# Fitting a helical minibinder to Salmonella SafD

A tryptophan sits on a surface strand of SafD, a pilin from Salmonella enterica, with an arginine on another strand and a tyrosine in a nearby loop. Our 91-residue minibinder lays its first and third helices across this site. Every structure and binding outcome here comes from computer models, and none has been measured.

Target sequence: AEKLQTTLRVGTYFRAGHVPDGMVLAQGWVTYHGSHSGFRVWSDEQKAGNTPTVLLLSGQQDPRHHIQVRLEGEGWQPDTVSGRGAILRTAADNASFSVVVDGNQEVPADTWTLDFKACALAQEDTDNKQGSFLPNSEQQKSVDIVFSS

Starting binder: SAAKELIKWLAEDKALYQKAKDANLPEMEKDLAEAKRLLDEIERLVEEAKREAGDENGDKFSREAIDEIMKVFQRLFEVMDVIQKKLARHQ

The two are predicted to dock like this:
């Protein structure tokens, strides 16, 4: 049976201090060779909020340290059905996305764990169904984002 | 395209490797050697994938080539994470 492959490429050399909106922290990749209508990526540690693609991460050294990030990439749309993560509608075997700083922020020195899950969406017709069969291809990746003094 | 993205990642990670090497921290010597080995392997696989695709299709790698390259990138990312953490401790 085909399995989804997912990989996160985390950036390096981030310095604590002022960080601008849109600064790329990680790049994600998903691959699925089976029949599918798209990909979904999300994080279970995502804070409930108005925008499904926004994550608020707590620091490993000090849980009161936060960094707000968002999922983005060409063609990726917020998953408004689940309220968590992003969906890309594509038949292509491969897709990529980015995790970026969401809004200008003052970021302390700390380490944040970025947990992602990804799945392939079931083949659907083109009506308003989005292929919500999530667990069949689910995979998880975890990386640490490090900001230094 | 997938091929273009992987080629871009290879170039970027070569640059990151060189920056880490230039920091010249002795405790990273084994990590840097492993990163170099993995980068060389990715480069060979990319060249093989280009040859397999042909001159006019050099940005369309086979499924098998993409999977193989991505497996090596996954190991490279683990090594680069270790390097980054060691560099962060010496700030």
């Amino acid at each position: 049976a085909e399995k989804l492959q997912t990989t996160l490429r985390v950036g390096t050399y981030f310095r604590a201090g002022h960080v601008p909106d849109g600064m790329v922290l990680a790049q994600g990749w998903v691959t699925y060779h089976g029949s599918h209508s798209g990909f979904r990526v999300w994080s279970d540690e995502q804070k409930a909020g108005n925008t499904p693609t926004v994550l608020l991460l707590s620091g490993q050294q000090d849980p009161r340290h936060h960094i707000q990030v968002r999922l983005e990439g060409e063609g990726w749309q917020p998953d408004t059905v689940s309220g968590r993560g992003a969906i890309l509608r594509t038949a292509a075997d491969n897709a990529s996305f980015s995790v970026v700083v969401d809004g200008n922020q003052e970021v302390p020195a700390d380490t944040w764990t970025l947990d992602f899950k990804a799945c392939a969406l079931a083949q659907e017709d083109t009506d308003n169904k989005q292929g919500s069969f999530l667990p069949n291809s689910e995979q998880q990746k975890s990386v640490d984002i490090v900001f230094s003094s | 395209s997938a091929a273009k993205e992987l080629i871009k990642w290879l170039a970027e990670d070569k640059a990151l490797y060189q920056k880490a090497k230039d920091a010249n921290l002795p405790e990273m010597e084994k990590d840097l050697a492993e990163a170099k080995r993995l980068l060389d392997e990715i480069e060979r696989l990319v060249e093989e994938a280009k040859r397999e695709a042909g001159d006019e299709n050099g940005d369309k790698f086979s499924r098998e080539a993409i999977d193989e390259i991505m497996k090596v990138f996954q190991r490279l990312f683990e090594v680069m994470d270790v390097i980054q953490k060691k560099l962060a401790r010496h700030q």

Each mutant is built on the running best and compared with it.

## 1. K85→I

Where does K85→I stand against the running best? Behind it in predicted binding. The lysine on helix 3 forms a salt bridge with target D144, while isoleucine finds no lasting partner. Losing that charge pair is the likely cost.

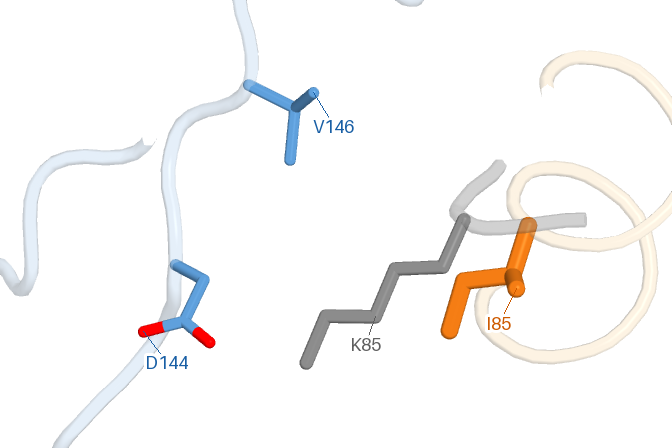
K85→I beside target D144 and V146, with the old side chain gray, the new one orange and target residues blue. Dashes in these pictures mark polar contacts in a single prediction; the text goes by what most predictions agree on, which may be fewer bonds.

## 2. L6→Y

Does L6→Y lose affinity? Yes, predicted affinity falls sharply. The leucine on helix 1 rests against target W29. Tyrosine may be too bulky for that spot, but the mutant cannot be placed reliably, so no contacts confirm this.

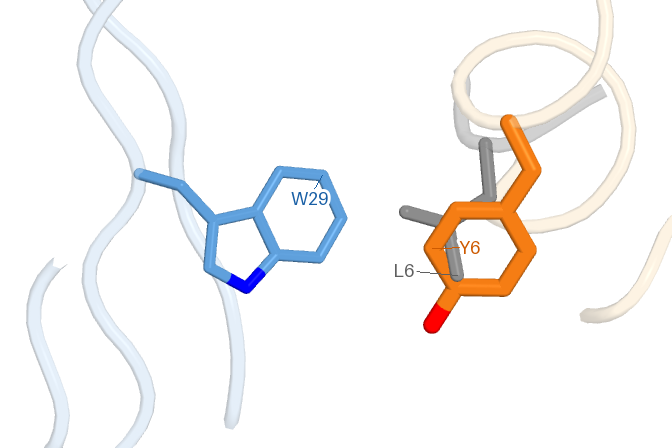
L6→Y near target W29, with the mutant overlaid on the earlier pose.

## 3. K19→M

Is binding lost with K19→M? Yes, modelled binding declines steeply. This helix 1 lysine lies against target Y13. Methionine could in principle do the same, yet no dependable pose emerges, and the contacts leave the loss unexplained.

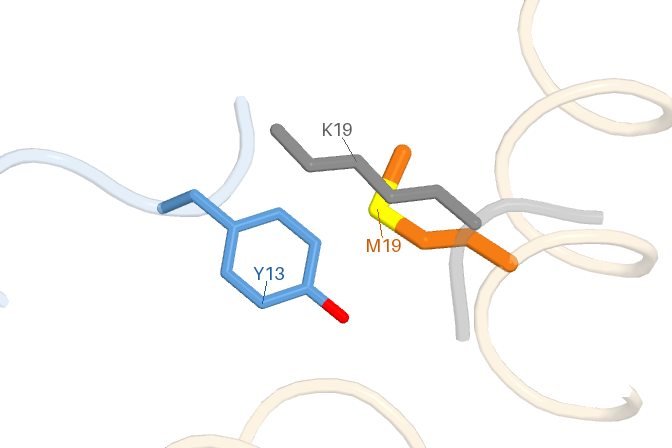
K19→M beside target Y13.

## 4. Q74→D

Should we expect Q74→D to leave binding intact, or change it? Change it for the better, by prediction. The glutamine on helix 3 touches target T7 and hydrogen-bonds to it and to the T6 backbone. Aspartate keeps only the T7 bond but adds a salt bridge to target K141, which probably outweighs the losses. This becomes the running best.

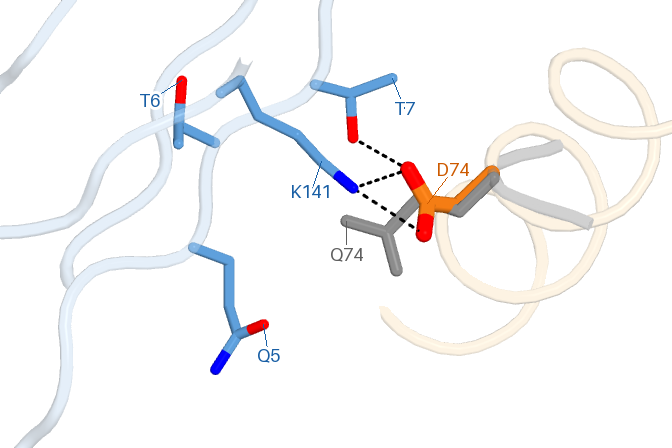
Q74→D among target Q5, T6, T7 and K141.

## 5. W9→E

How would W9→E alter engagement with the target? It greatly weakens predicted engagement. Like the helix 1 tryptophan, glutamate touches target R9 and W29, and it even adds a salt bridge to R9. However, binder A2, E12 and L16 all lose packing. The broad ring seems to offer support that a charge pair cannot replace.

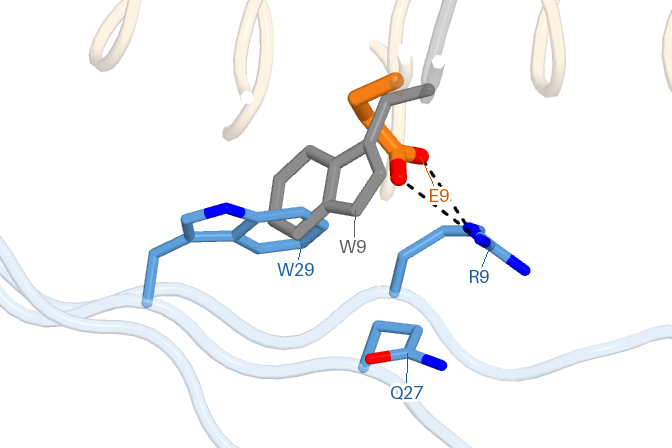
W9→E with target R9, Q27 and W29.

## 6. E12→M

Is binding tighter, looser or the same with E12→M? Looser, in the model. Methionine at this helix 1 position still leans on target R9 but cannot keep glutamate's salt bridge. A new contact between binder W9 and target T7 apparently fails to compensate.

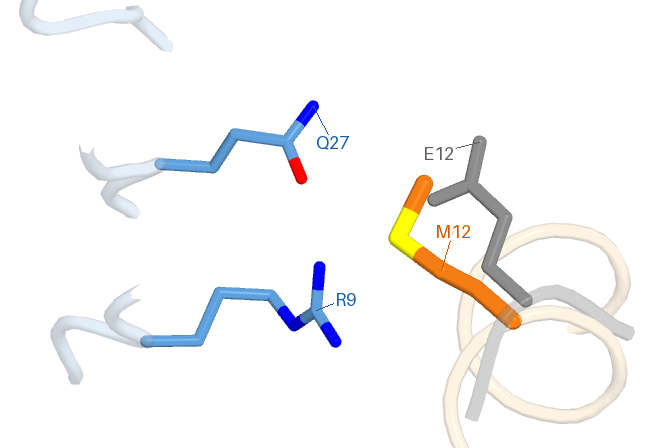
E12→M near target R9 and Q27.

## 7. D13→W

Where does D13→W land relative to the running best? Far behind in predicted binding. Helix 1 trades a salt bridge with target R9 for packing against it and a hydrogen bond to target Q27. Binder E12 also stops packing on that arginine, which appears to prefer an acidic partner here.

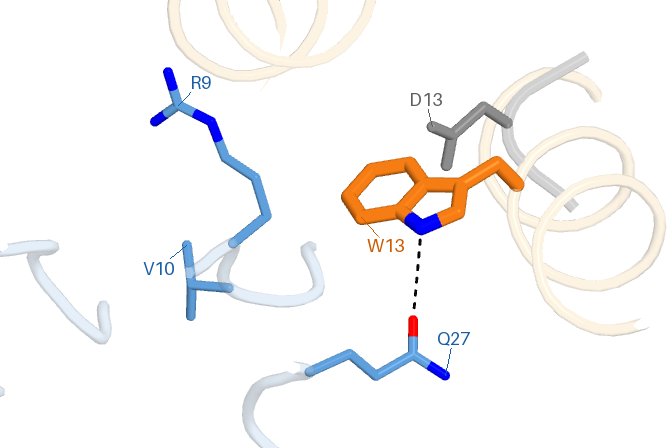
D13→W with target R9, V10 and Q27.

## 8. F77→D

Does F77→D cost affinity? Yes, the computed loss is large. The phenylalanine on helix 3 covers target T7, L8 and R9, whereas aspartate reaches only R9, albeit with a salt bridge. Binder E5, E12 and A20 lose contacts too. Covering this strand probably matters more than adding charge.

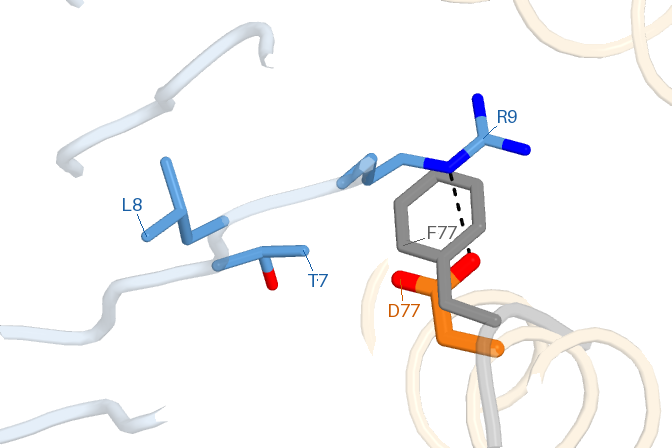
F77→D against target T7, L8 and R9.

## 9. Q84→I

Is binding lost with Q84→I? No, it is predicted to improve. The glutamine on helix 3 touches target T12 and V146, while isoleucine lies along G11, T12 and Y13. Target Y13 also switches partners, from binder L16, K19 and A20 to A88 and Q91. A branched, nonpolar side chain may fit this loop more snugly. The running best now carries I84 and D74.

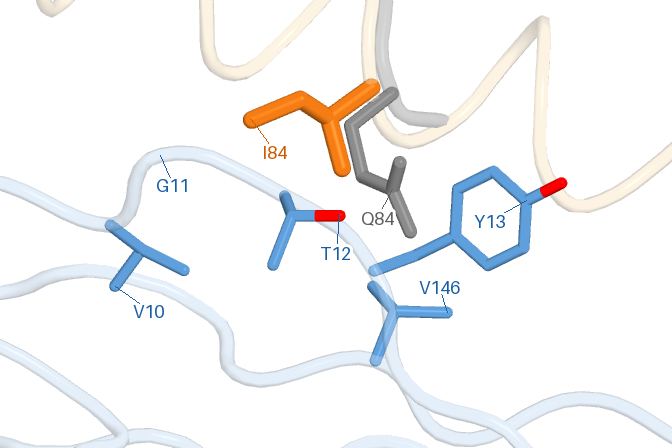
Q84→I with target V10, G11, T12, Y13 and V146.

## 10. A2→R/L6→A/D67→E/E78→Q

Should A2→R/L6→A/D67→E/E78→Q leave binding intact, or change it? The prediction is a change much for the worse. Beforehand, A2 and L6 on helix 1 touch target W29, while on helix 3, D67 hydrogen-bonds to target H33 and E78 grazes target K141. The mutant has no trustworthy pose, and no single change can be blamed.

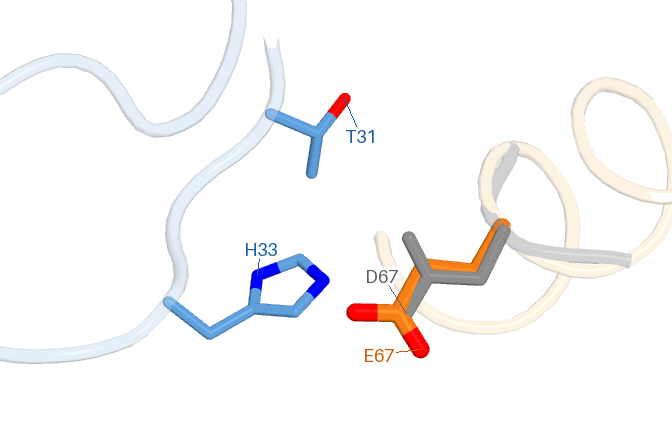
D67→E near target T31 and H33, with the mutant overlaid on the earlier pose.

## 11. A2→N/E5→I/L16→N/D74→S

What does A2→N/E5→I/L16→N/D74→S do to engagement? It strengthens it in the model. On helix 1, N2 keeps alanine's contact with target W29 and adds a hydrogen bond to target N94. Binder I5 also stays on W29, giving up glutamate's bond to target S96. Where L16 only brushes target G11, N16 hydrogen-bonds to T12 and, through a backbone bond, to Y13. That tyrosine returns to binder K19 and A20, leaving L87 and A88.

On helix 3, S74 gives up the bond to target T7 and the bridge to K141, so that bridge is dispensable in this combination. The new hydrogen bonds may explain the gain, though no change is tested alone. All four enter the running best.

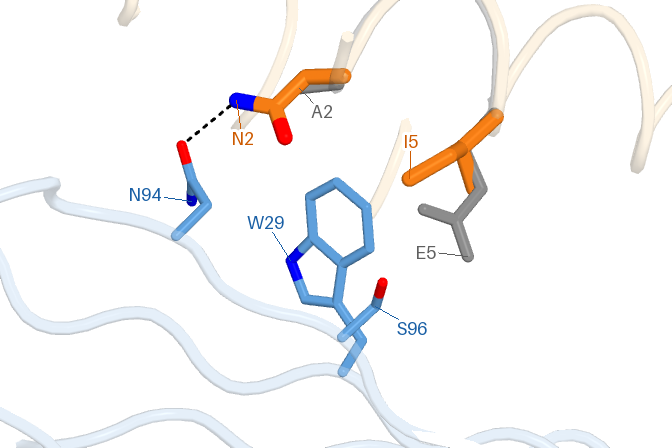
E5→I and A2→N with target W29, N94 and S96.

## 12. D67→N

What is the verdict on D67→N: tighter, looser or the same? Much looser, by prediction. The aspartate on helix 3 hydrogen-bonds to target H33. Asparagine still touches H33 but bonds to target D93 and N94 instead. The binder shifts, and its N16 loses its bonds to target T12 and Y13. The amide's ability to donate hydrogen bonds may draw the helix out of position.

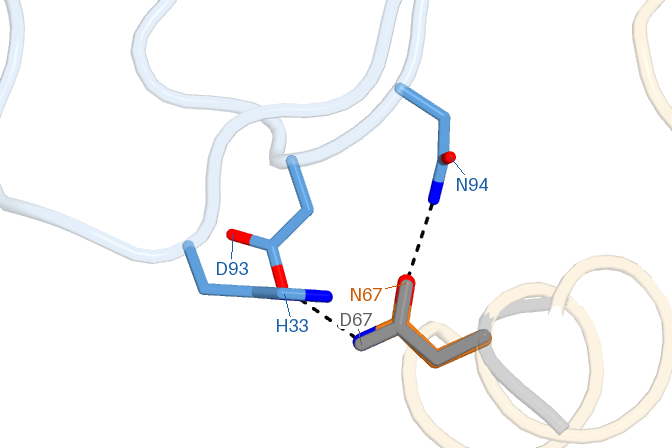
D67→N with target H33, D93 and N94, the old binder overlaid on the new pose.

## 13. E12→M/N16→R/R63→P/M70→L

How does E12→M/N16→R/R63→P/M70→L compare with the running best? Its predicted binding is far behind. On helix 1, M12 drops the salt bridge to target R9, and R16 keeps asparagine's loop bonds but puts positive charge near that same arginine. On helix 3, P63 loses the bond to target H33 and the bridge to D93, while L70 keeps target W29 but loses T7. Charge repulsion and proline's strain on a helix could both contribute.

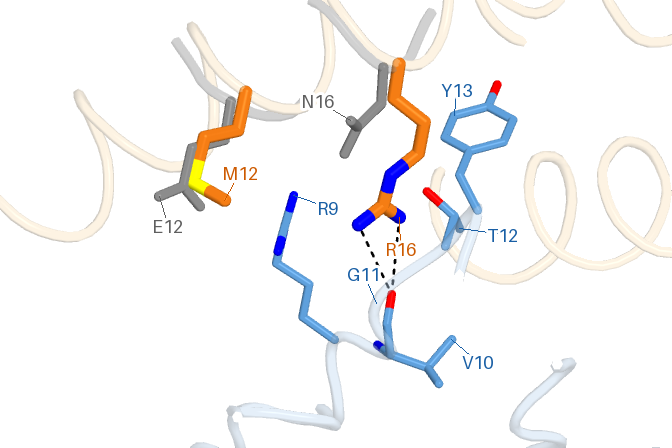
N16→R and E12→M along target R9 through Y13.

## 14. F77→M

Does F77→M lose affinity? Yes, a great deal in the model. Phenylalanine spans target T7 and R9, but methionine holds only T7. The binder moves, and its N16 loses its hydrogen bonds to the target loop. Being nonpolar seems insufficient here, which points to the ring's shape.

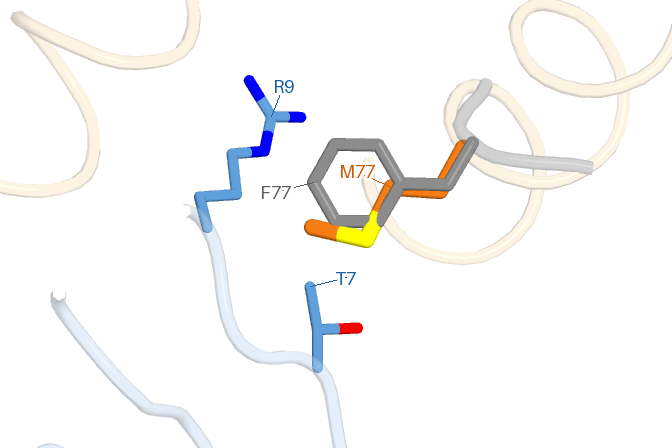
F77→M beside target T7 and R9, the old binder overlaid on the new pose.

## 15. I5→V/W9→Y/E12→D/F77→Y

Is binding lost with I5→V/W9→Y/E12→D/F77→Y? Yes, predicted binding drops heavily. Binder V5 and Y77 keep their predecessors' partners. Binder Y9 loses tryptophan's contact with target W29 and its hydrogen bond to Q27, and the shorter D12 bridges to target R9 without packing against it. These conservative changes may add up to a poorer fit, but their effects cannot be separated.

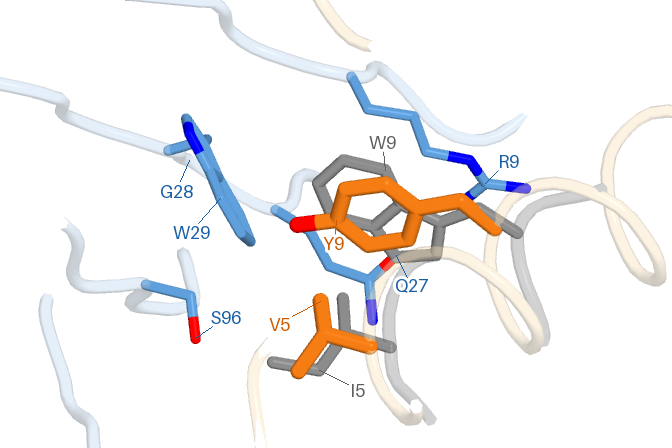
W9→Y and I5→V with target R9, Q27, W29 and S96.

## 16. I5→T/E12→A/K85→L/Q91→S

Should we expect I5→T/E12→A/K85→L/Q91→S to preserve binding, or change it? Change it for the worse, the model predicts. Binder T5 still touches target W29, and S91 at the chain's end keeps the bonds to target R15 and S148. But A12 and L85 forfeit the salt bridges to target R9 and D144, and binder N16 lets go of target T12 and Y13. The missing bridges are plausible causes, consistent with mutants 1 and 6.

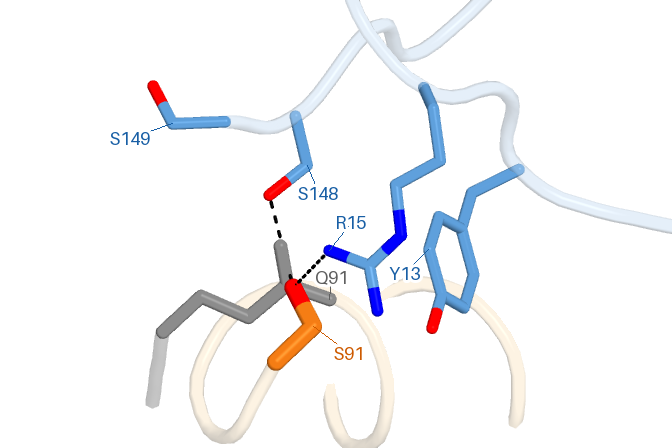
Q91→S with target Y13, R15, S148 and S149.

## What SafD wants from a binder

Mutant 11 is the best design overall, with predicted binding far better than the start. It differs from that sequence by A2→N/E5→I/L16→N/Q74→S/Q84→I.

Final binder: SNAKILIKWLAEDKANYQKAKDANLPEMEKDLAEAKRLLDEIERLVEEAKREAGDENGDKFSREAIDEIMKVFSRLFEVMDVIIKKLARHQ

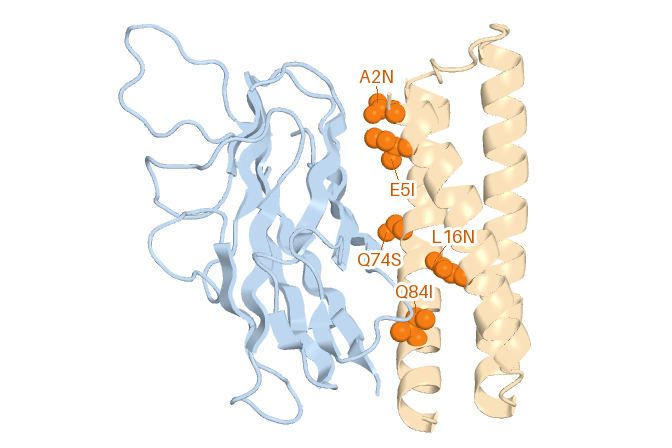
The final complex, with the target pale blue, the binder pale orange and side chains that differ from the start as orange spheres.

The predictions favor a nonpolar core: binder I5, L6, W9 and M70 around target W29, and F77 across target T7 and R9. Around it they favor matched charges, with binder E12 and D13 facing target R9, K85 facing target D144, and an aspartate at 67 bonding to target H33. At the target's T12–Y13 loop they favor isoleucine at binder position 84 and lysine at 19. The hydrogen-bonding binder residues N2 and N16, like I5, are supported only as part of a group.

The same predictions argue against trading the binder's W9 or F77 rings for charge, swapping F77 for a flexible chain, putting tyrosine at position 6, or neutralizing positions 12, 13, 19, 67 and 85.